# Side-chain changes in a nanobody against EndoA

A phenylalanine on a strand of EndoA, an endoribonuclease from Bacillus subtilis, offers its ring to several side chains of a designed nanobody. All structures and outcomes described here are computed predictions, and none has been tested by experiment.

Target sequence: MIVKRGDVYFADLSPVVGSEQGGVRPVLVIQNDIGNRFSPTAIVAAITAQIQKAKLPTHVEIDAKRYGFERDSVILLEQIRTIDKQRLTDKITHLDDEMMDKVDEALQISLALIDF

Starting nanobody: EVQLLESGGGEVQPGGSLRLSCAASGFTVSSYPMSWYRQAPGKQREWVSTIFVPGVIDYAESVKGRFTISRDNAKNTLYLQMSSLRAEDTAVYYCATFEPLYRDGRWKIEKYWGQGTLVTVKP

Computed backbone of the complex, before any changes:
């Protein structure tokens, strides 16, 4: 299985503890494509349909109509995880460069690589 | 009711070309991912190509450069233009779509399939 950075797949993220995002859900592949080609693992960010009032600078919105989702969703760049590629099932979509620029900024904030 | 109807299959010589069509009803082809799959006798169904809602296209390595997926939103139809056909391309070709749903706090995928159209590449 070859995945690309910017792909959105379904994955089972269970088990989890506490406030970790778990269960079967869409995930965004954020690992570089050299790693994606040669590693048995991928680095992903969880996606949720549960949009809360409080928004973080690590959240990136997904427009449902633009990407074929039933509901508007949010990528949680504070909920990143290394998973085995065997957890990935169906590819749902791929985010364009404009969306990945927003993801890149949110990821840099999440990991303290830029000041916010 | 979601319905998918493939057509355009038939017999072709090696190196030849065919265009498959998939007429969709009950939904708009531009609103959901649209895929082609194929199944050779005695083998598992394999993925061929997908066009995703924003227009991103993926191909299986075995068909890349030879097959072209497209959709015509006015006719609500998905196409697969096949060229440089080989004996290993002989299969029943299926049109498919899927819908990622969020219901009752859970994500799921509903998948829909056509009946298939037979492509035979003669030896």

Numbering is sequential along each chain and follows no antibody scheme. The phenylalanine is target F10, and it meets P100, W107 and I109 of the binder's CDR3 loop. The binder's CDR2 lies against target Y67, G68 and K91 to H94. Binder D58, R103 and K111 form salt bridges with target K91, E70 and D90, respectively. Each mutant alters the reference, the best binder so far, and is compared with it.

## V to I at position 56, W to F at 107

For this mutant, we expect binding on par with the starting design, which remains the reference. Binder I56 packs against target H94 as valine does. The smaller ring at 107 keeps target F10, R25, P26 and A49 while trading V24 and F69 for T48, which suggests that either aromatic can serve.

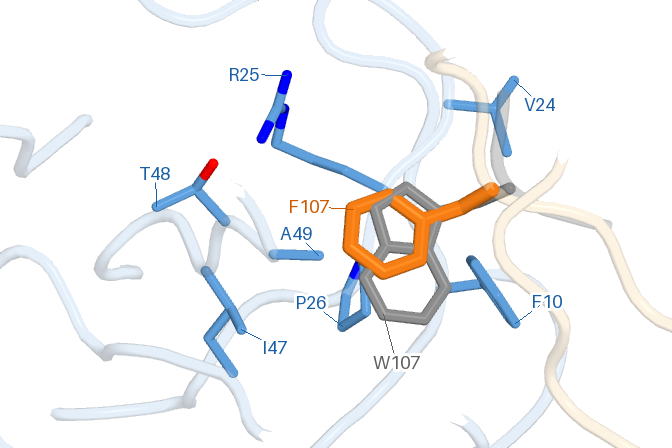
W to F at position 107 near target F10, P26 and T48, with the old side chain gray, the new one orange and target residues blue. Here and below, any dashes link polar atoms that lie close in one sampled model; the text counts only contacts that most of the models share.

## P to Y at position 54, V to Y at 56, Y to L at 102, I to V at 109

Were the binder to take on these changes, the predicted result would be weaker binding. Binder Y54 gains hydrogen bonds to the backbones of target R66 and H94, but binder V53 loses target Y67 and G68, and binder F52 loses target I92. Leucine at 102 also forfeits the hydrogen bond to target Q50. The new tyrosines may be displacing their neighbours.

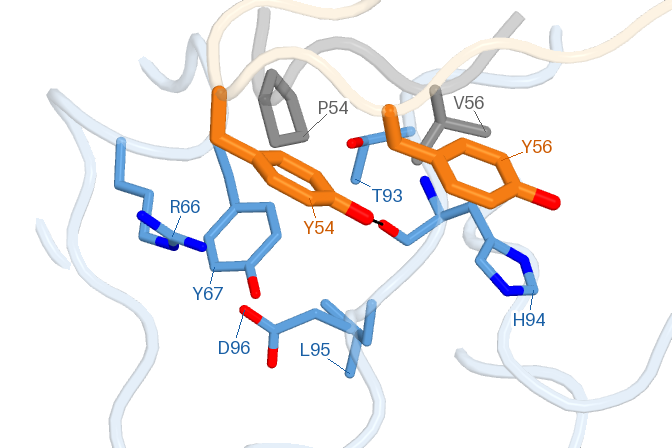
P to Y at position 54 and V to Y at 56, beside target R66, Y67 and H94.

## F to L at position 98, W to F at 107

This pair improves predicted binding and is carried forward as the reference. Position 98 shifts its packing from target I92 to D90, and binder F107 again exchanges target V24 and F69 for T48. The earlier neutral result with F107 hints that leucine contributes, although neither change is tested alone.

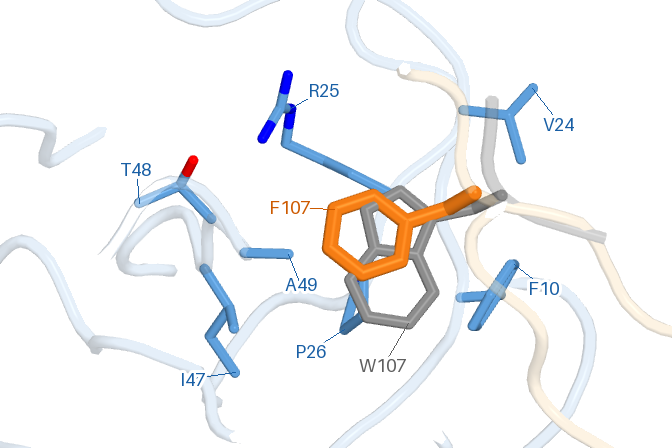
W to F at position 107, among target F10, R25, P26 and T48.

## F to E at position 52, L to R at 98, F to I at 107, I to S at 109

Consider these changes together: they severely hurt modelled binding, and the binder can no longer be placed reliably. In the reference, F52 covers target K91 to T93, while binder F107 and I109 share target F10. Charged or smaller replacements probably remove too much nonpolar packing.

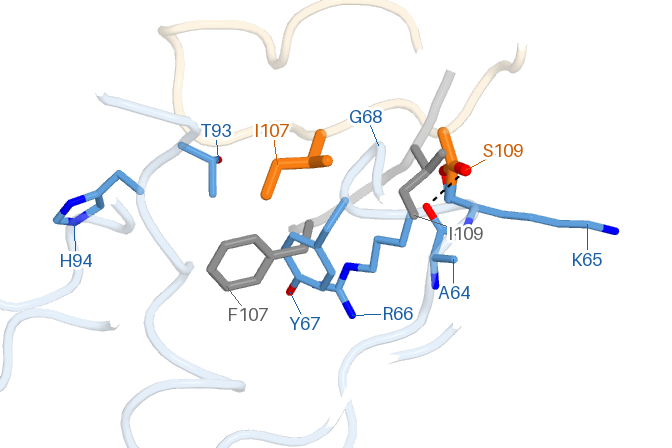
F to I at position 107 and I to S at 109, with the reference overlaid on the new pose and target R66, Y67 and H94 drawn.

## V to A at position 53, V to I at 56

This mutant is predicted to bind slightly more loosely than the reference. Binder A53 only grazes target Y67 and G68, where valine packs, and binder I56 keeps target H94. The lost packing may explain the small cost, despite a new contact between binder P33 and target I92.

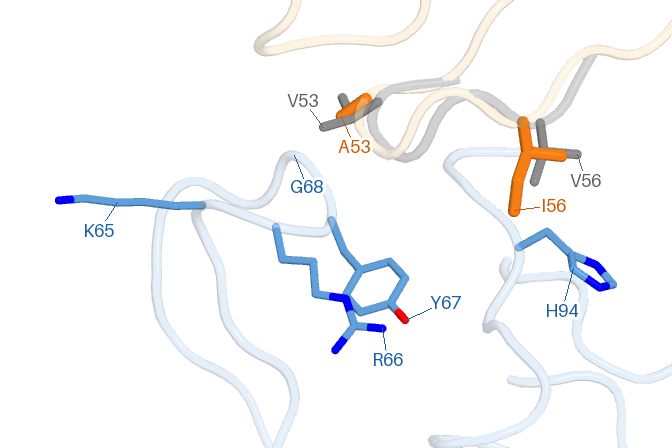
V to A at position 53 and V to I at 56, near target Y67, G68 and H94.

## V to A at position 53, P to N at 54, V to I at 56, K to V at 108

For this combination, we expect binding that is probably weaker than the reference's. Binder N54 adds hydrogen bonds to the backbones of target R66 and H94, and binder I56 reaches target D96. Position 53 loses target G68, while 108 still only brushes target F10. These mostly richer contacts do not explain the result.

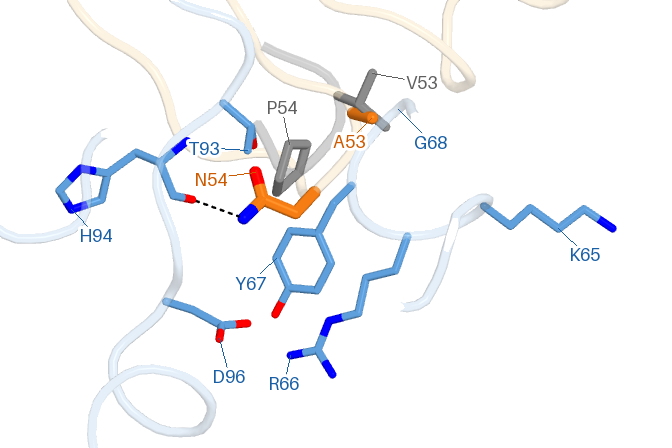
P to N at position 54 and V to A at 53, beside target R66, Y67 and H94.

## F to N at position 52, Y to D at 102, F to A at 107, K to F at 108

Were the binder to adopt this set, predicted binding would fall sharply, with no dependable pose remaining. Aromatic packing is removed from target K91 to T93, from A49 and R71, and from the F10 patch. These rings plausibly anchor the interface, though their separate contributions are unresolved.

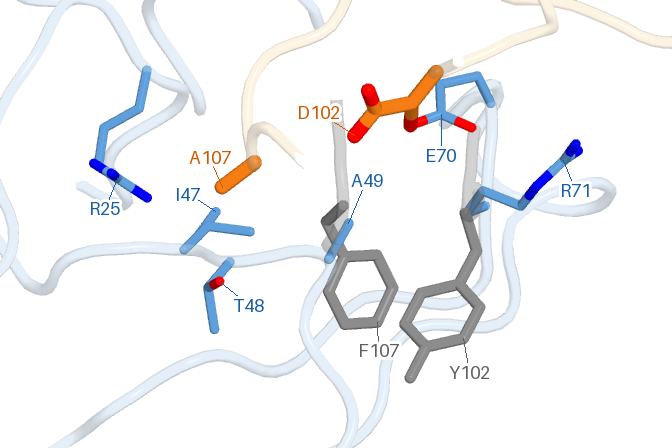
F to A at position 107 and Y to D at 102, with the reference overlaid on the new pose near target A49, E70 and R71.

## V to I at position 56, P to F at 100

These changes weaken computed binding. Binder I56 keeps target H94. Where proline makes only glancing contact, binder F100 packs against target F10, P26, F69 and I92 and forms a main-chain hydrogen bond with target E70. The added contacts do not account for the loss, but the rigid ring may fit with strain.

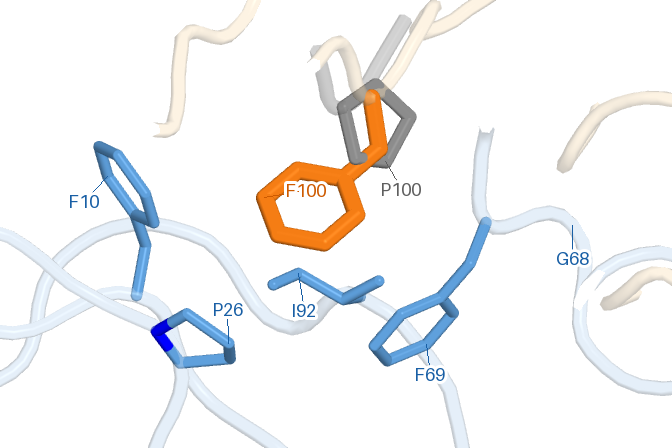
P to F at position 100, among target F10, P26, F69 and I92.

## D to E at position 58, P to F at 100

Take next this pairing, which also hurts predicted binding. Binder F100 repeats its contacts, and binder E58 keeps the salt bridge to target K91 while approaching the like charge of target D7. Repulsion may contribute, but the phenylalanine shared with the previous mutant is the simpler suspect.

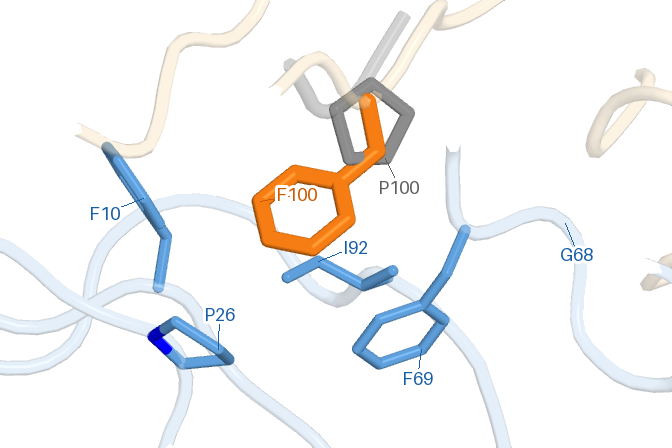
P to F at position 100, beside target F10, G68, F69 and I92.

## V to A at position 53, P to L at 100, F to W at 107, K to E at 108

The prediction here is a looser binder than the reference. Binder L100 gains the same partners as phenylalanine, and binder W107 adds target F69, while position 53 loses target G68. Binder E108 stays peripheral, and binder D58 nears the like-charged target D7. Enlarging both 100 and 107 could demand adjustments elsewhere, but the contacts identify no single cause.

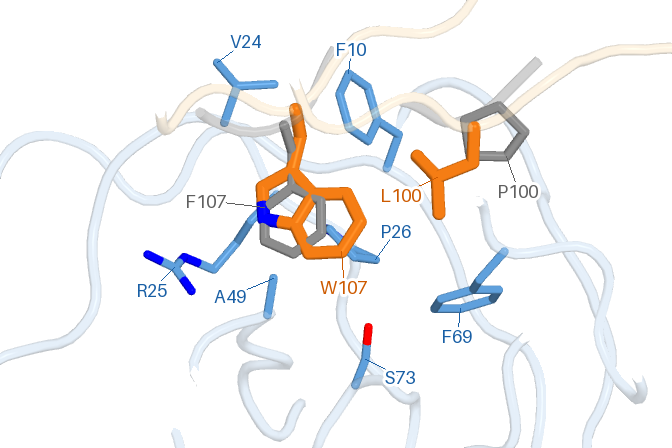
F to W at position 107 and P to L at 100, around target F10, P26 and F69.

## V to A at position 53, P to N at 54, V to I at 56, P to L at 100

For this mutant, we expect stronger binding, and it becomes the reference. Binder L100 packs against target F10, P26, F69 and I92 and bonds to the backbone of target E70. In CDR2, A53 keeps target Y67, binder N54 bonds to the backbones of target R66 and H94, and binder I56 spans target H94 and D96.

The earlier mutant with this CDR2 differs only in having P100 and V108. Flexible, nonpolar leucine may therefore suit the hydrophobic patch, although retaining binder K108 could also matter, and the preceding mutant shows that leucine does not guarantee a gain.

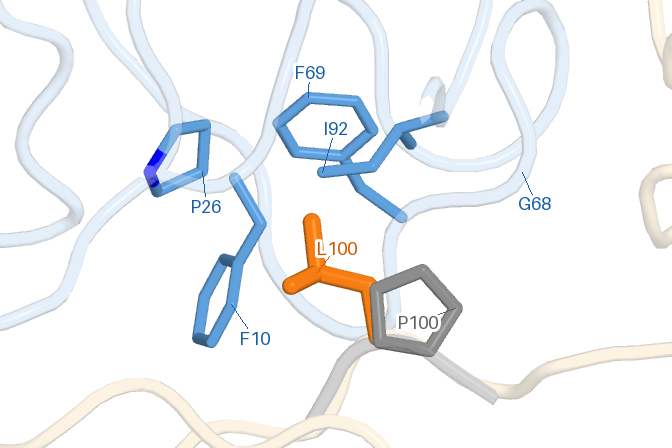
P to L at position 100, among target F10, P26, F69 and I92.

## A to V at position 53, F to W at 107

Were the binder to regain these starting residues, predicted binding would be about the same, so the reference stands. Valine recovers target G68, and tryptophan trades target T48 for V24 and F69. Binder N54 loses target R66 and binder R103 loses its salt bridge, so gains and losses may cancel.

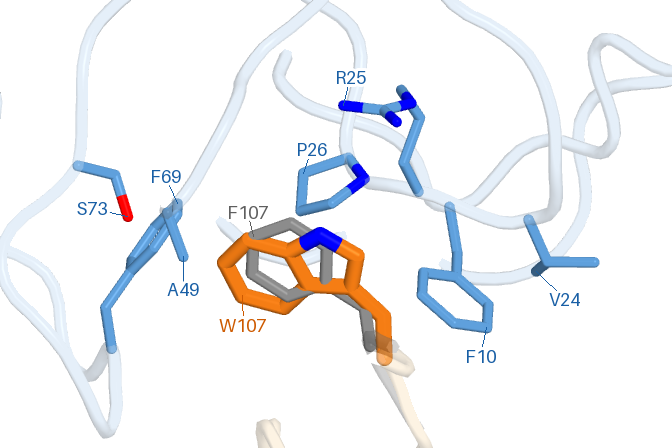
F to W at position 107, near target F10, V24 and F69.

## Y to R at position 32, D to E at 58, F to W at 107, K to E at 108

These changes have little effect on modelled binding and are not retained. Positions 32 and 108 contribute little direct contact, and binder E58 still pairs with target K91. Tryptophan again reaches target V24 and F69, and binder Y102 bonds to target Q50, perhaps offsetting the lost hydrogen bond and salt bridge to target E70.

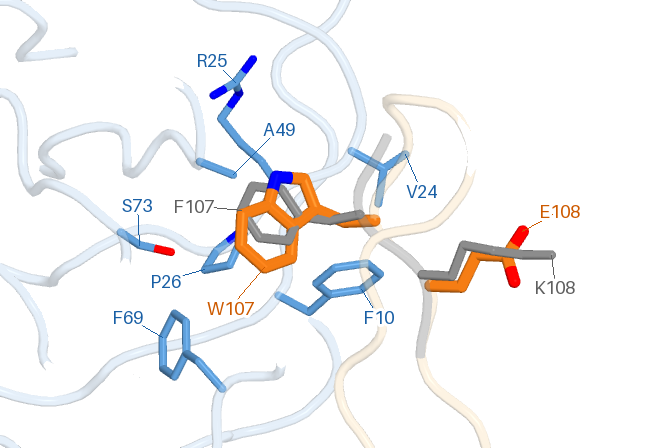
F to W at position 107 and K to E at 108, near target F10, V24 and F69.

## N to Y at position 54, K to F at 111

Turning to this pair, we find predicted binding greatly weakened. Binder F111 still touches target D90 but cannot form lysine's salt bridge. Binder Y54 loses the backbone bond to target R66, while positions 52 and 53 lose target K91, I92 and Y67. Both the missing charge and a displaced CDR2 are plausible causes.

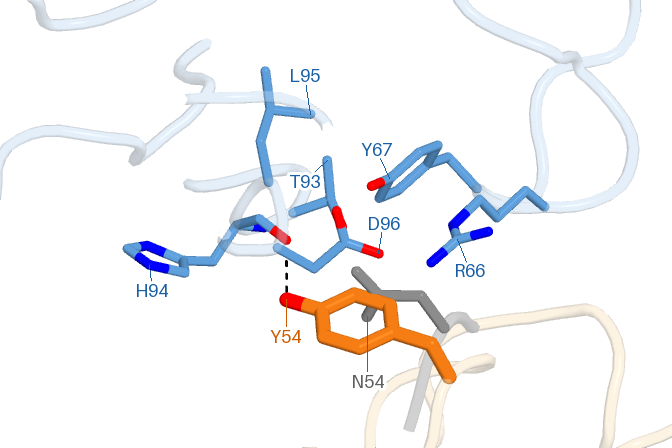
N to Y at position 54, beside target Y67, H94 and D96.

## Y to W at position 32, D to E at 58

This mutant is predicted to bind more tightly and becomes the reference. Neither aromatic at 32 contacts the target steadily. Binder E58 preserves the salt bridge with target K91 but approaches target D7, and binder I109 loses target I92. The contacts leave this improvement unexplained.

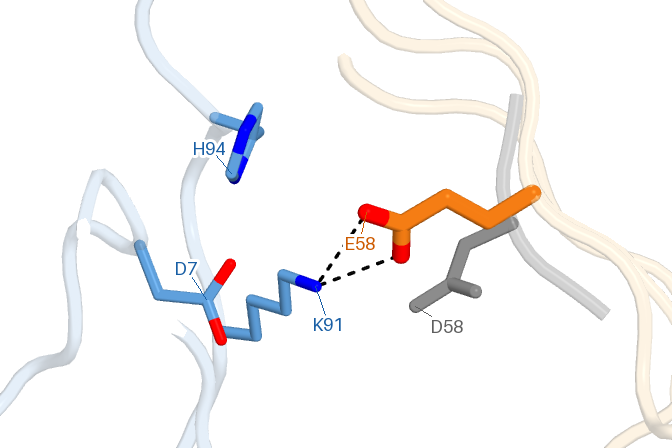
D to E at position 58, with target D7, K91 and H94.

## W to L at position 32, A to V at 53, L to F at 100, K to E at 108

For this set, we expect far weaker binding than the reference's. Binder F100 keeps leucine's partners, binder V53 regains target G68, and positions 32 and 108 remain peripheral. However, binder N54 loses packing against target R66, and binder R103 loses its salt bridge to target E70. Strain from the ring at 100 would fit its earlier results, but the other changes may share responsibility.

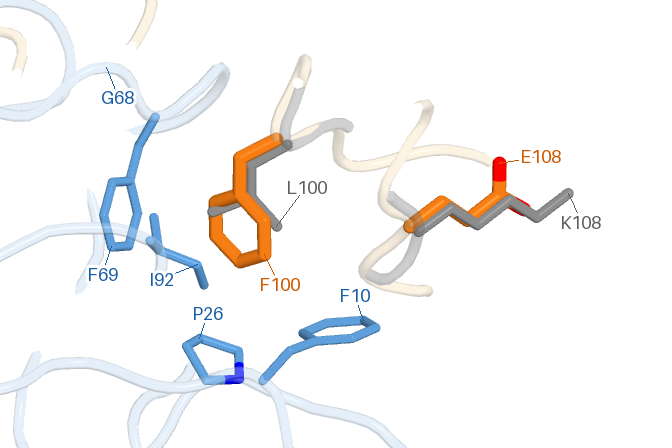
L to F at position 100 and K to E at 108, near target F10, P26 and F69.

## What the target asks of a binder

The best design is the mutant with Y to W at position 32 and D to E at 58, which also inherits A53, N54, I56, L98, L100 and F107. Its interface is confidently modelled, and its predicted binding is far better than the starting design's.

Final nanobody: EVQLLESGGGEVQPGGSLRLSCAASGFTVSSWPMSWYRQAPGKQREWVSTIFANGIIEYAESVKGRFTISRDNAKNTLYLQMSSLRAEDTAVYYCATLELLYRDGRFKIEKYWGQGTLVTVKP

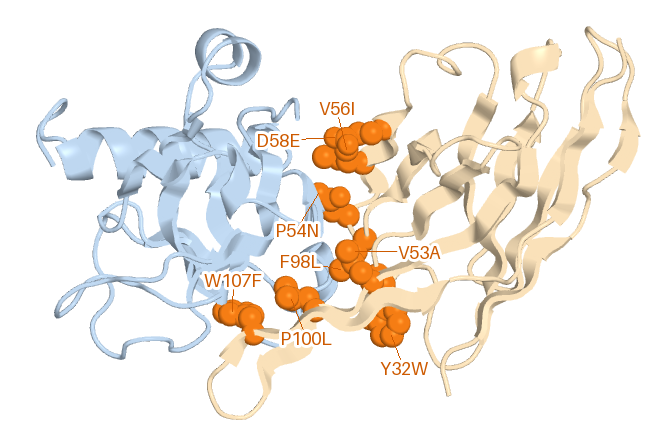
The final complex, with the target pale blue, the binder pale orange and side chains that differ from the start as orange spheres.

The predictions favor nonpolar cover around target F10, supplied by binder L100, I109 and an aromatic at 107, either F or W. They also favor keeping binder F52 against target K91 to T93 and binder Y102 against target A49 and R71. Binder N54 offers compact hydrogen bonding to the target backbone between nonpolar A53 and I56, a combination that gains when accompanied by L100. The preferred charges are an acid at 58 for target K91 and bases at 103 and 111 for target E70 and D90. Binder W32 accompanies a gain without an evident interface role.

The predictions disfavor mutants with tyrosine at 54, phenylalanine at 100 or 111, or a polar residue at 52 together with loss of the ring at 107. Because these changes always come with others, the preferences apply to combinations, and additional contacts alone are a poor guide to predicted affinity.